Researcher: The target is a DUF4936 family protein from Undibacterium, possibly a single domain of it: MDCYIYYKAPEASSRQVQVCVQRLFRYLLDHHAVMNNAPLQMPILQRRPESEHGVQTWMEVYRNIPENFAHLAQDAAIASGIIEFLVGDRRLEYFIDADGN

The starting minibinder is: QNYKVKVTGSNGKEVDVDVAIEEVEDLLPDEQFIMIEIENIFAFMFIKPGESFDVEIELPDGSIATLTIELKGDILIITDPNGKETEIPLPNQ

Co-folded model of the target and the binder:
């Protein structure tokens, strides 16, 4: 099961978002290994190529996440300081393997 | 330190990808922080010797390229979807 987390932030905050996500990823990598006795697969930060009215859309991509990943991800986001730069909500979407029938 | 790596997507289109090795907060002694950038798409990773990761990036035409990033000793190896390897010797740690 994969998780996509997306949110918007002002273009002027682009560098701050990147710095916060570096902290967020470090938090997740450290805490996932301790909690699950297995490393988290390397997460990826992506930014959509388009900006809308000075606002950019960011997406974090997580592969093969455990159940209850949402709690760890929210703790990491709080610890990173990213939330103060966001416009609106951090939204999570879960995806399963398309041939998982 | 910044490097340019040529990546060919599954559609055969070739693009340049910027790879940066940066110092970041809370880096472990044998760990490297790698940033990969193509236009507005970023990938961040922490990697140790002997580790290998696949990174999916979206190219400007909307196609997906999968890169394999591997650290062998002090050499970073980036493999494109066609199996082309680019070797980047890392700075002294």
């Amino acid at each position: 099961m994969d998780c996509y987390i997306y949110y918007k932030a002002p273009e002027a905050s682009s560098r701050q978002v990147q710095v916060c996500v570096q902290r967020l990823f470090r938090y997740l990598l450290d805490h996932h290994a301790v909690m699950n006795n297995a490393p988290l697969q390397m997460p990826i930060l992506q930014r959509r190529p388009e900006s809308e009215h000075g606002v950019q859309t960011w997406m974090e991509v997580y592969r093969n996440i455990p159940e209850n990943f949402a709690h760890l991800a929210q703790d990491a986001a709080i610890a990173s300081g990213i939330i103060e730069f966001l416009v609106g909500d951090r939204r999570l979407e879960y995806f399963i393997d398309a041939d998982g029938n | 330190q910044n490097y340019k790596v040529k990546v060919t997507g599954s559609n055969g289109k070739e693009v340049d990808v910027d790879v940066a090795i940066e110092e970041v907060e809370d880096l472990l002694p044998d760990e490297q922080f790698i940033m990969i950038e193509i236009e507005n798409i970023f990938a961040f990773m922490f990697i140790k010797p002997g580790e290998s990761f696949d990174v999916e990036i979206e190219l400007p035409d909307g196609s997906i390229a999968t890169l394999t990033i591997e650290l062998k000793g002090d050499i970073l190896i980036i493999t494109d979807p066609n199996g082309k390897e680019t070797e980047i010797p890392l700075p002294n740690q």

Modeller: Every structure and every effect on binding here is computed, not measured.

Researcher: What does Phe44Leu+Phe46Ile do to the binder?

Modeller: It ranks worse than the start. The binder's Phe44 lies against the target's Val21, Gln22, Phe25 and Leu45, and its Phe46 against the target's Arg26. Smaller side chains may cover this surface less well, but the variant cannot be placed reliably.

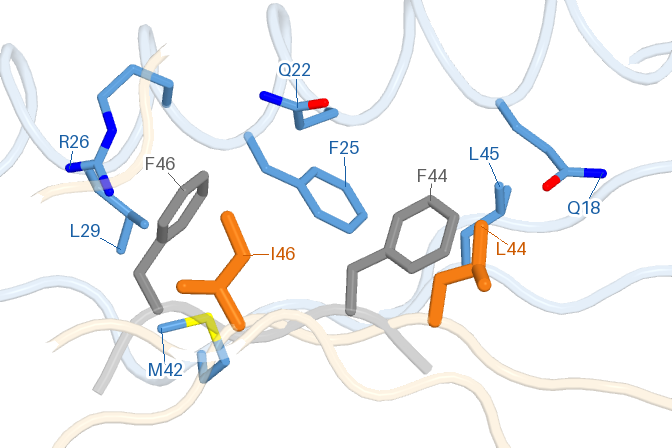
Phe44Leu+Phe46Ile near the target's Gln22, Phe25, Arg26 and Leu45, with old side chains gray, new ones orange and target residues blue. These views use one predicted model apiece and draw its polar contacts as dashes; the discussion ignores those that don't recur across predictions.

Researcher: And Glu31Arg+Asn40Phe?

Modeller: Predicted binding is weaker, and the pose is uncertain. Glu31 forms a salt bridge with the target's Arg26, which an arginine would probably repel. Asn40 hydrogen-bonds to the target's Arg47 through backbone and side chain, and phenylalanine cannot supply the latter bond.

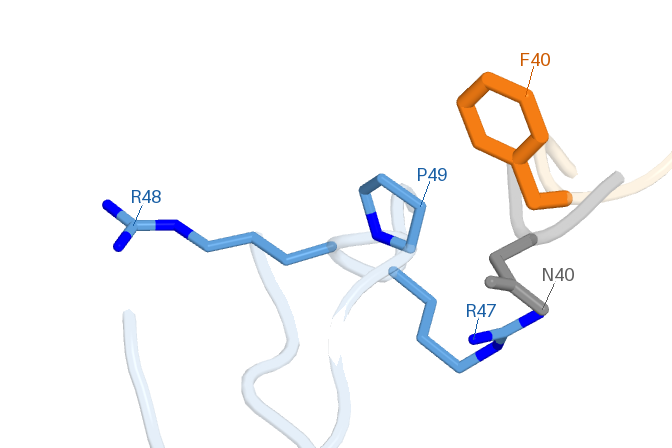
Asn40Phe beside the target's Arg47 and Pro49.

Researcher: What about Phe33Asn+Ala43Ser?

Modeller: The modelled interface deteriorates sharply, leaving no dependable pose. Phe33 rests against the target's Gln22, and Ala43 grazes the target's Ile44. Both positions turn polar, which could cost packing or unsettle their strands.

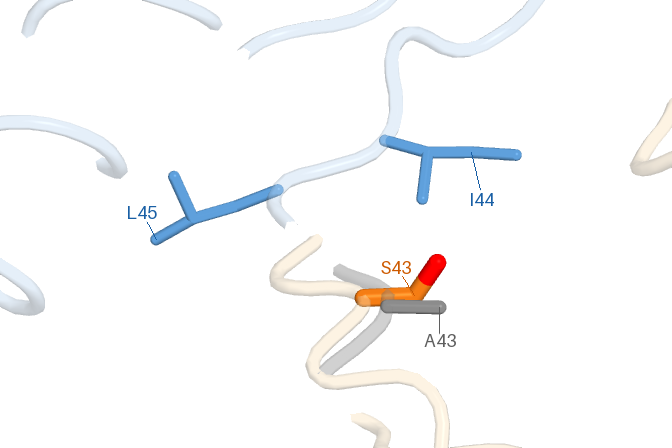
Ala43Ser near the target's Ile44 and Leu45.

Researcher: How does Asp26Tyr+Met45Glu fare?

Modeller: It ranks far worse, with no trustworthy placement. The binder's Asp26 only brushes the target's Arg26, while Met45 nestles against the target's Met42. A charge at that nonpolar contact is a plausible cause, though the tyrosine may contribute.

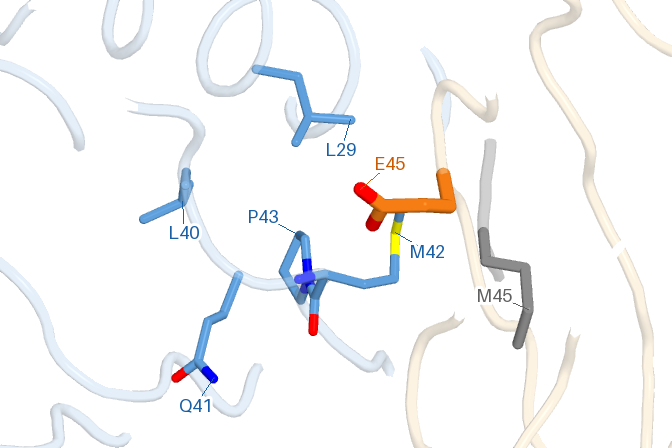
Met45Glu laid onto the earlier design's pose, near the target's Met42 and Pro43.

Researcher: What happens with Glu23Lys+Asn40Asp?

Modeller: The ranking is essentially unchanged, so the start remains the current lead. Asp40 keeps the backbone bond to the target's Arg47 and trades the side-chain hydrogen bond for a salt bridge. Position 23 has no lasting target contact either way, and Phe53 loses touch with the target's Met42.

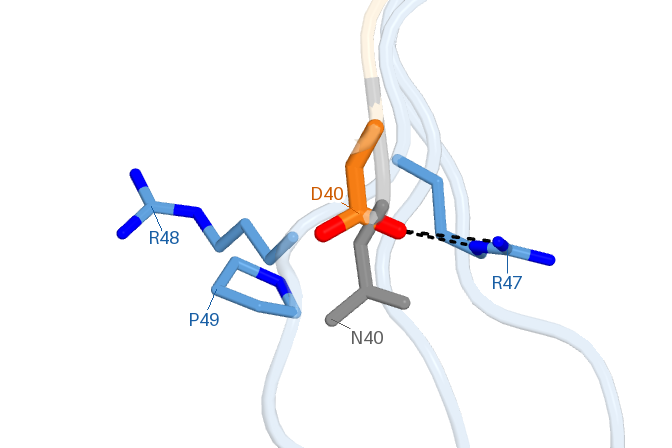
Asn40Asp beside the target's Arg47 and Pro49.

Researcher: And Glu39Asn+Glu56Asp?

Modeller: The modelled interaction gets weaker. Glu39 has no regular partner on the target, while Glu56 pairs with the target's Arg63. A shorter aspartate might not reach as well, but without a credible pose the cause stays open.

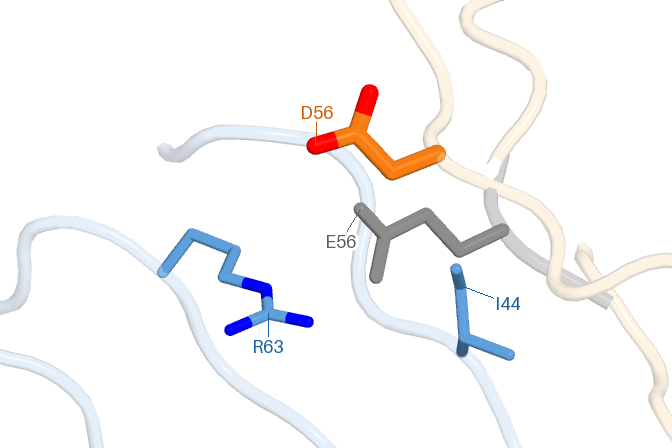
Glu56Asp near the target's Ile44 and Arg63.

Researcher: What comes of Phe53Lys+Asp54Asn?

Modeller: This variant ranks better and becomes the current lead. Phe53 lay against the target's Met42, which Lys53 and Asn54 only skim. Val55 shifts from the target's Ile44 to Met42, and Glu56 loses its salt bridge to the target's Arg63. These contacts don't explain the gain.

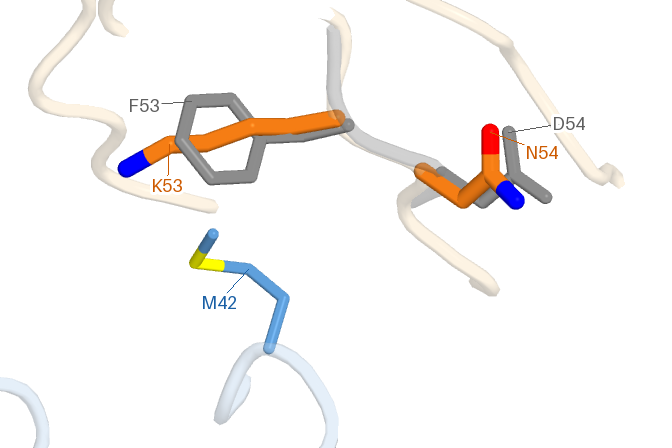
Phe53Lys+Asp54Asn near the target's Met42, with the old binder laid onto the new pose.

Researcher: On that background, what does Val55Met+Ile57Met do?

Modeller: It is predicted to destabilize the complex. Val55 sits against the target's Met42 and Ile57 lightly touches the target's Ile44, but neither methionine holds a contact. Flexible, unbranched side chains may suit this strand less well.

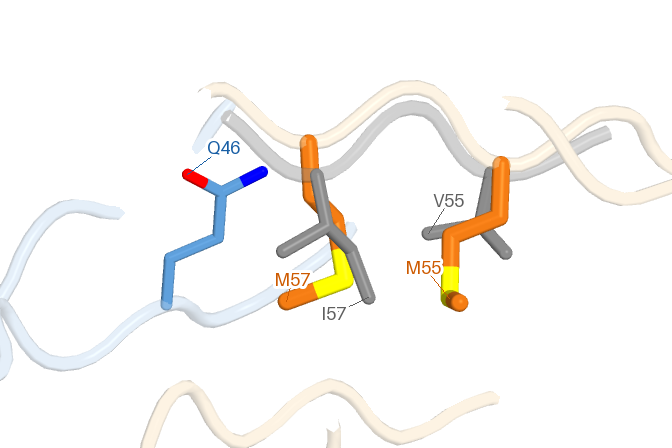
Val55Met+Ile57Met near the target's Gln46, with the old binder laid onto the new pose.

Researcher: And Phe46Glu+Ile57Arg?

Modeller: Predicted binding is much weaker, with no convincing pose. Phe46 leans on the target's Arg26, and a glutamate might seem a natural partner there, but it gives up the ring's broad surface. Arg57 also brings charge near the target's nonpolar Ile44, so either could be responsible.

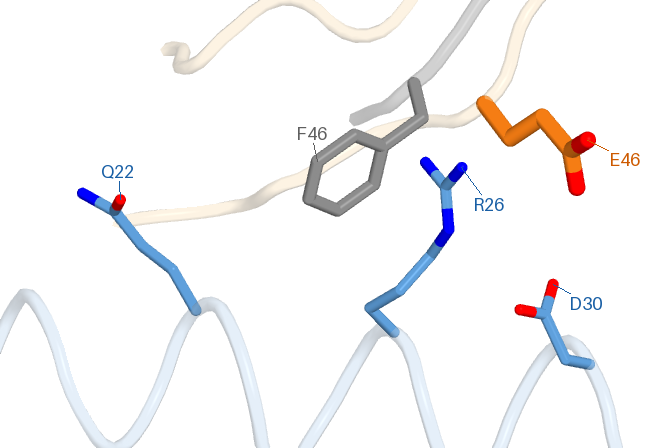
Phe46Glu laid onto the earlier design's pose, near the target's Gln22, Arg26 and Asp30.

Researcher: What about Met45Ile+Lys72Asp?

Modeller: The modelled interface improves, and both substitutions pass into the current lead. Ile45 keeps methionine's contact with the target's Met42, while position 72 stays uninvolved. Isoleucine is nonpolar and favors strands, so it may present that contact more firmly, though its effect isn't isolated.

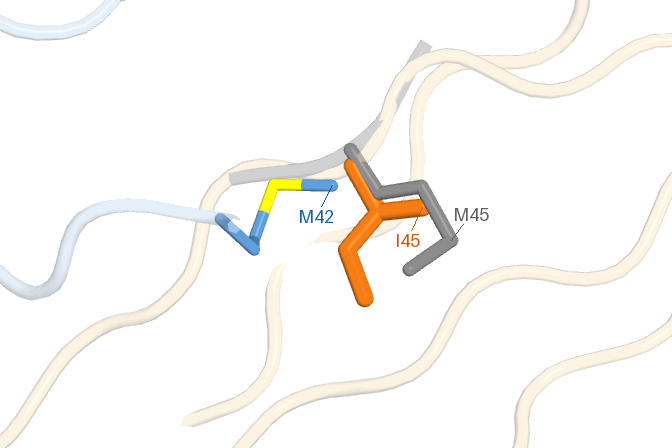
Met45Ile beside the target's Met42.

Researcher: How does Glu25Lys+Val55Ala compare?

Modeller: It ranks worse. Glu25's salt bridge to the target's Arg23 gives way to a hydrogen bond from Lys25 to the target's Gln22. Ala55 only grazes the target's Met42 and Ile44, probably being too small to replace valine. Asn40 also loses part of its hold on the target's Arg47, and new packing by Ile41, Phe42 and Phe46 apparently doesn't compensate.

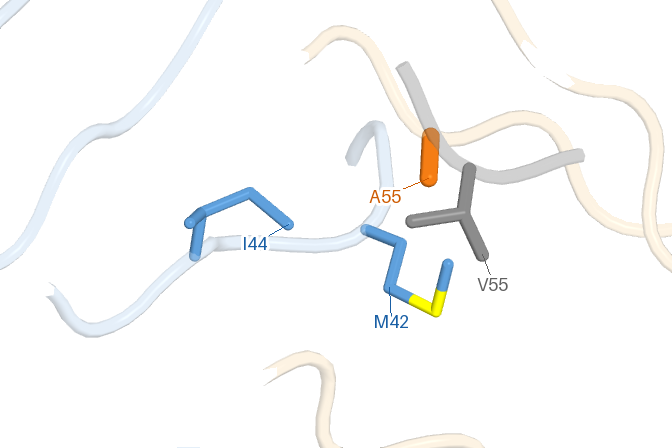
Val55Ala near the target's Met42 and Ile44.

Researcher: And Phe44Trp+Asn54Asp?

Modeller: The modelled interaction gets much weaker. Trp44 still meets the target's Val21, Phe25 and Leu45, but exchanges Gln22 for Gln18. Positions 54 and 55 both lose the target's Met42. The larger ring may fit poorly and nudge the binder out of place.

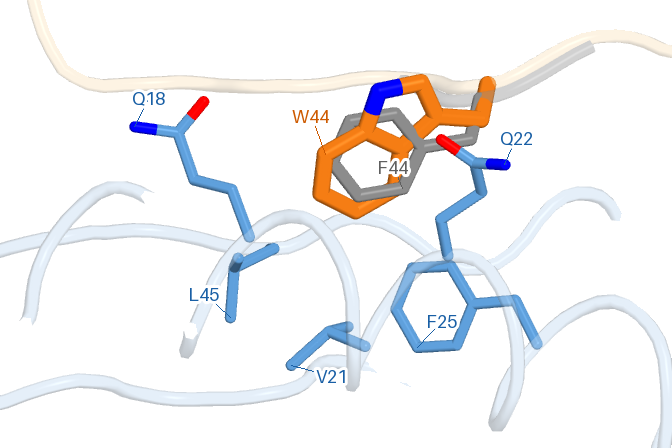
Phe44Trp among the target's Gln18, Val21, Gln22, Phe25 and Leu45.

Researcher: What does Phe33Leu+Ile57Phe do?

Modeller: The pair is predicted to stabilize the complex and joins the current lead. Leu33 preserves the contact with the target's Gln22, so a ring seems unnecessary there. Phe57 has no persistent contact, whereas isoleucine brushed the target's Ile44. Elsewhere, Ile41 gains the target's Ile44 and Phe42 the target's Trp58, while Glu25 loses its salt bridge. The benefit may come indirectly, from closer seating of that strand.

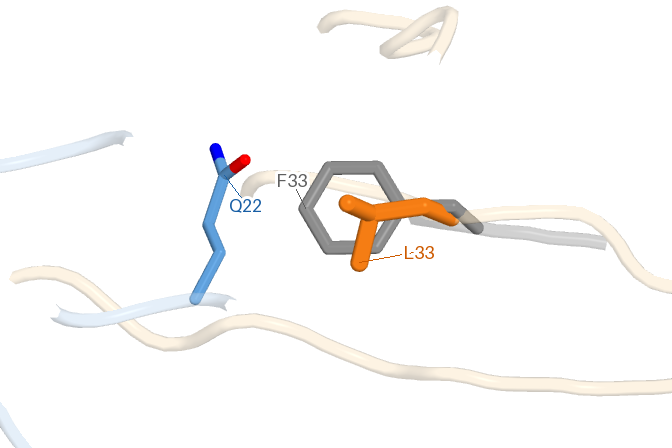
Phe33Leu beside the target's Gln22.

Researcher: What happens with Glu31Ala+Asn40Asp?

Modeller: It ranks far worse, and its placement is unreliable. Alanine cannot make Glu31's salt bridge to the target's Arg26. Since Asp40 was tolerated earlier beside the target's Arg47, the missing glutamate is the likelier cause.

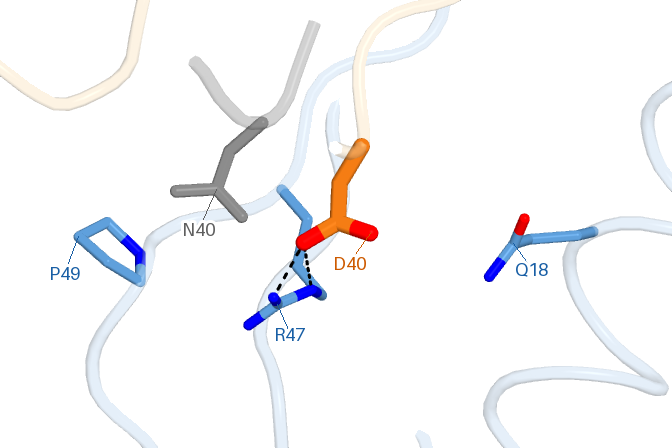
Asn40Asp near the target's Gln18, Arg47 and Pro49.

Researcher: And Asn40Asp+Pro81Gln?

Modeller: Predicted binding holds about level, and the current lead stays. Asp40 again combines a backbone bond and a salt bridge to the target's Arg47, while position 81 makes no lasting contact. Phe57 picks up the target's Ile44 as Phe42 loses the target's Trp58. This further implicates Glu31Ala in the previous variant.

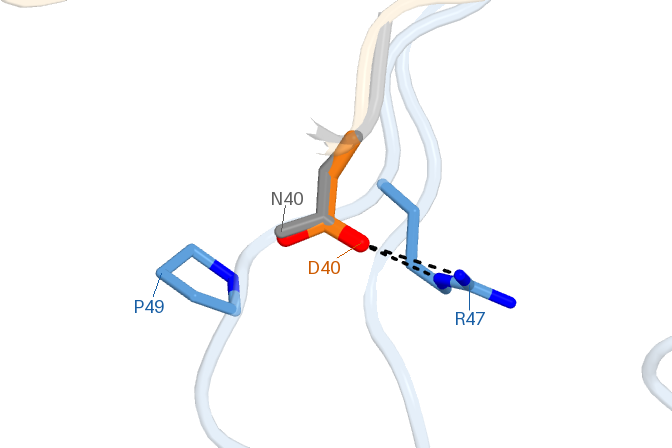
Asn40Asp next to the target's Arg47 and Pro49.

Researcher: How about Phe44Leu+Glu58Tyr?

Modeller: The modelled interface deteriorates markedly. Leu44 retains the target's Val21 and Gln22 but falls short of Phe25 and Leu45, suggesting it underfills the site. Glu58 had a salt bridge to the target's Arg63, whereas Tyr58 merely skims the target's Gln46. Ile41 and Val55 lose packing too, and the two substitutions' effects can't be separated.

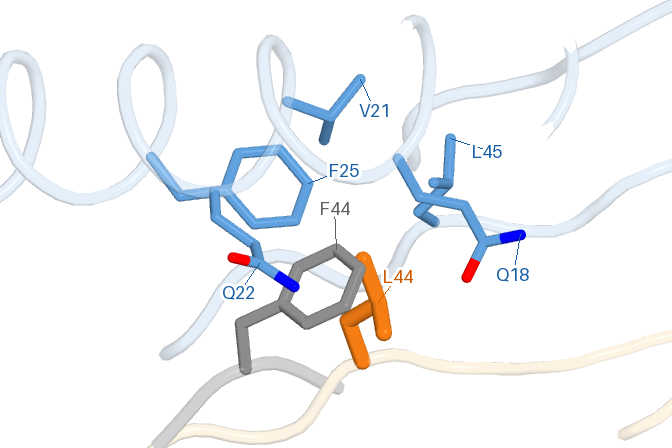
Phe44Leu among the target's Val21, Gln22, Phe25 and Leu45.

Researcher: What does Met35Lys+Asn54Asp change?

Modeller: It ranks about the same and isn't carried forward. Lys35 adds a hydrogen bond to the target's Gln18, where methionine had no regular contact, but such a bond may gain little over bonding to water. Asp54 brushes the target's Met42 as asparagine did. That tolerance points to the tryptophan as the problem in Phe44Trp+Asn54Asp.

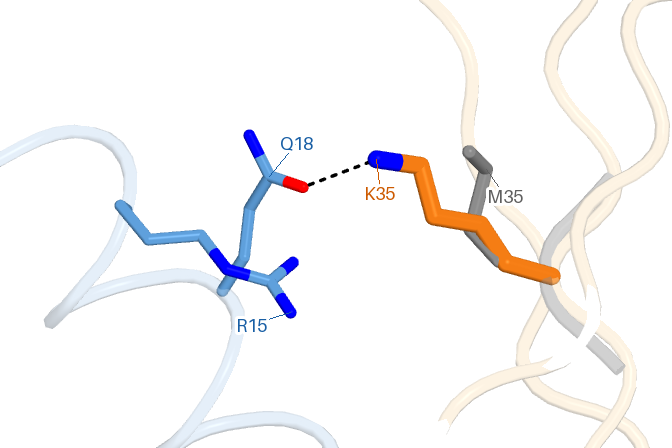
Met35Lys near the target's Arg15 and Gln18.

Researcher: And Glu31Asp+Ile41Thr?

Modeller: Predicted binding is far weaker. Asp31 keeps the charge but loses the salt bridge to the target's Arg26, presumably for lack of reach. Thr41 still contacts the target's Ile44 and Gln46, though with less nonpolar surface. Lys53 leaves the target's Met42, and new contacts from Phe46 and Glu58 don't appear to make up the loss.

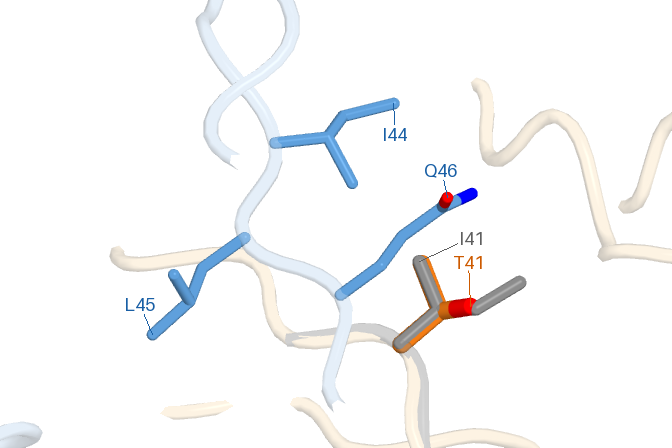
Ile41Thr beside the target's Ile44, Leu45 and Gln46.

Researcher: What about Phe42Gly+Phe44Tyr?

Modeller: It ranks far worse, and the binder shifts. Phe42 lay against the target's Gln18, Leu45, Arg47 and Trp58, with a backbone bond to Leu45. Gly42 instead bonds to the backbone of the target's Arg47, as Asn40 used to. Tyr44 takes over the Leu45 bond and hydrogen-bonds to the target's Gln18, leaving Val21, Gln22 and Phe25. The strand seems to slip by two residues, perhaps because glycine removes an anchor or the hydroxyl suits the nonpolar site poorly.

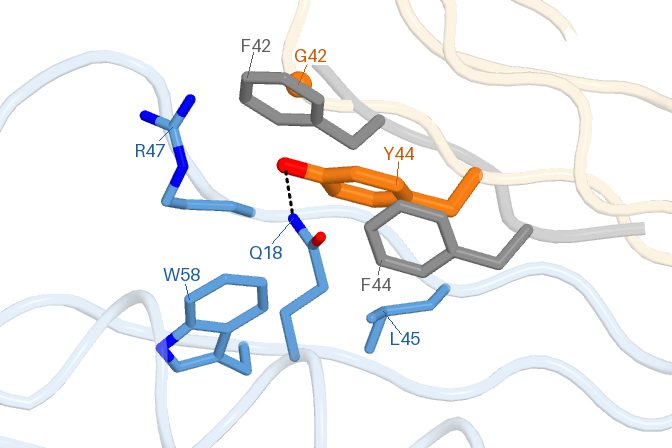
Phe42Gly+Phe44Tyr near the target's Gln18, Leu45, Arg47 and Trp58, with the old binder laid onto the new pose.

Researcher: Which design is best overall?

Modeller: The one carrying Phe33Leu+Met45Ile+Phe53Lys+Asp54Asn+Ile57Phe+Lys72Asp. It ranks far better than the start, and its interface is predicted with confidence.

Its sequence is: QNYKVKVTGSNGKEVDVDVAIEEVEDLLPDEQLIMIEIENIFAFIFIKPGESKNVEFELPDGSIATLTIELDGDILIITDPNGKETEIPLPNQ

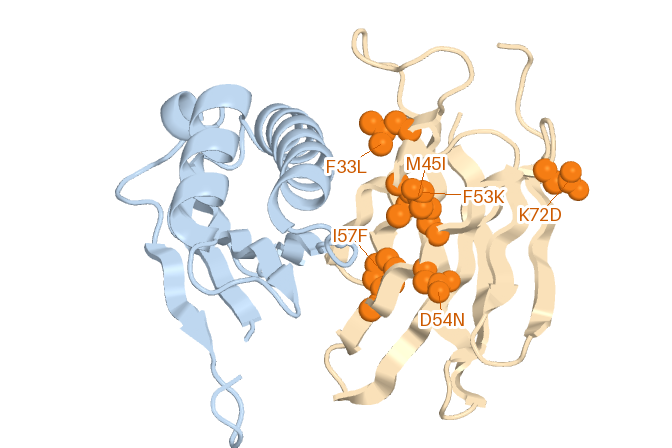
The whole final complex, with the target pale blue, the binder pale orange and side chains that differ from the start as orange spheres.

Researcher: So what does this target want from a binder?

Modeller: The predictions favor a binder strand paired with the target's strand at Leu45 and Arg47, with phenylalanines reaching toward the neighboring helix. Phe42 covers the target's Gln18 and Trp58, Phe44 fits against the target's Val21, Gln22 and Phe25, and Phe46 meets the target's Arg26. Every variant altering these rings ranks lower, though each carries a second substitution.

Around them, nonpolar side chains are favored: Ile41 against the target's Ile44, Ile45 and Val55 against the target's Met42, and Leu33 against the target's Gln22. Position 40 accepts asparagine or aspartate beside the target's Arg47. Glutamates meet the target's arginines, with Glu31 at Arg26 the best supported and Glu58 at Arg63 less certain. Glu22 and Glu37 also pair with the target's Arg15 and Arg47, but are untested.

The predictions argue against resizing the ring at 44, stripping the side chain at 42, putting charge at 45 or 46, and shortening, neutralizing or reversing Glu31.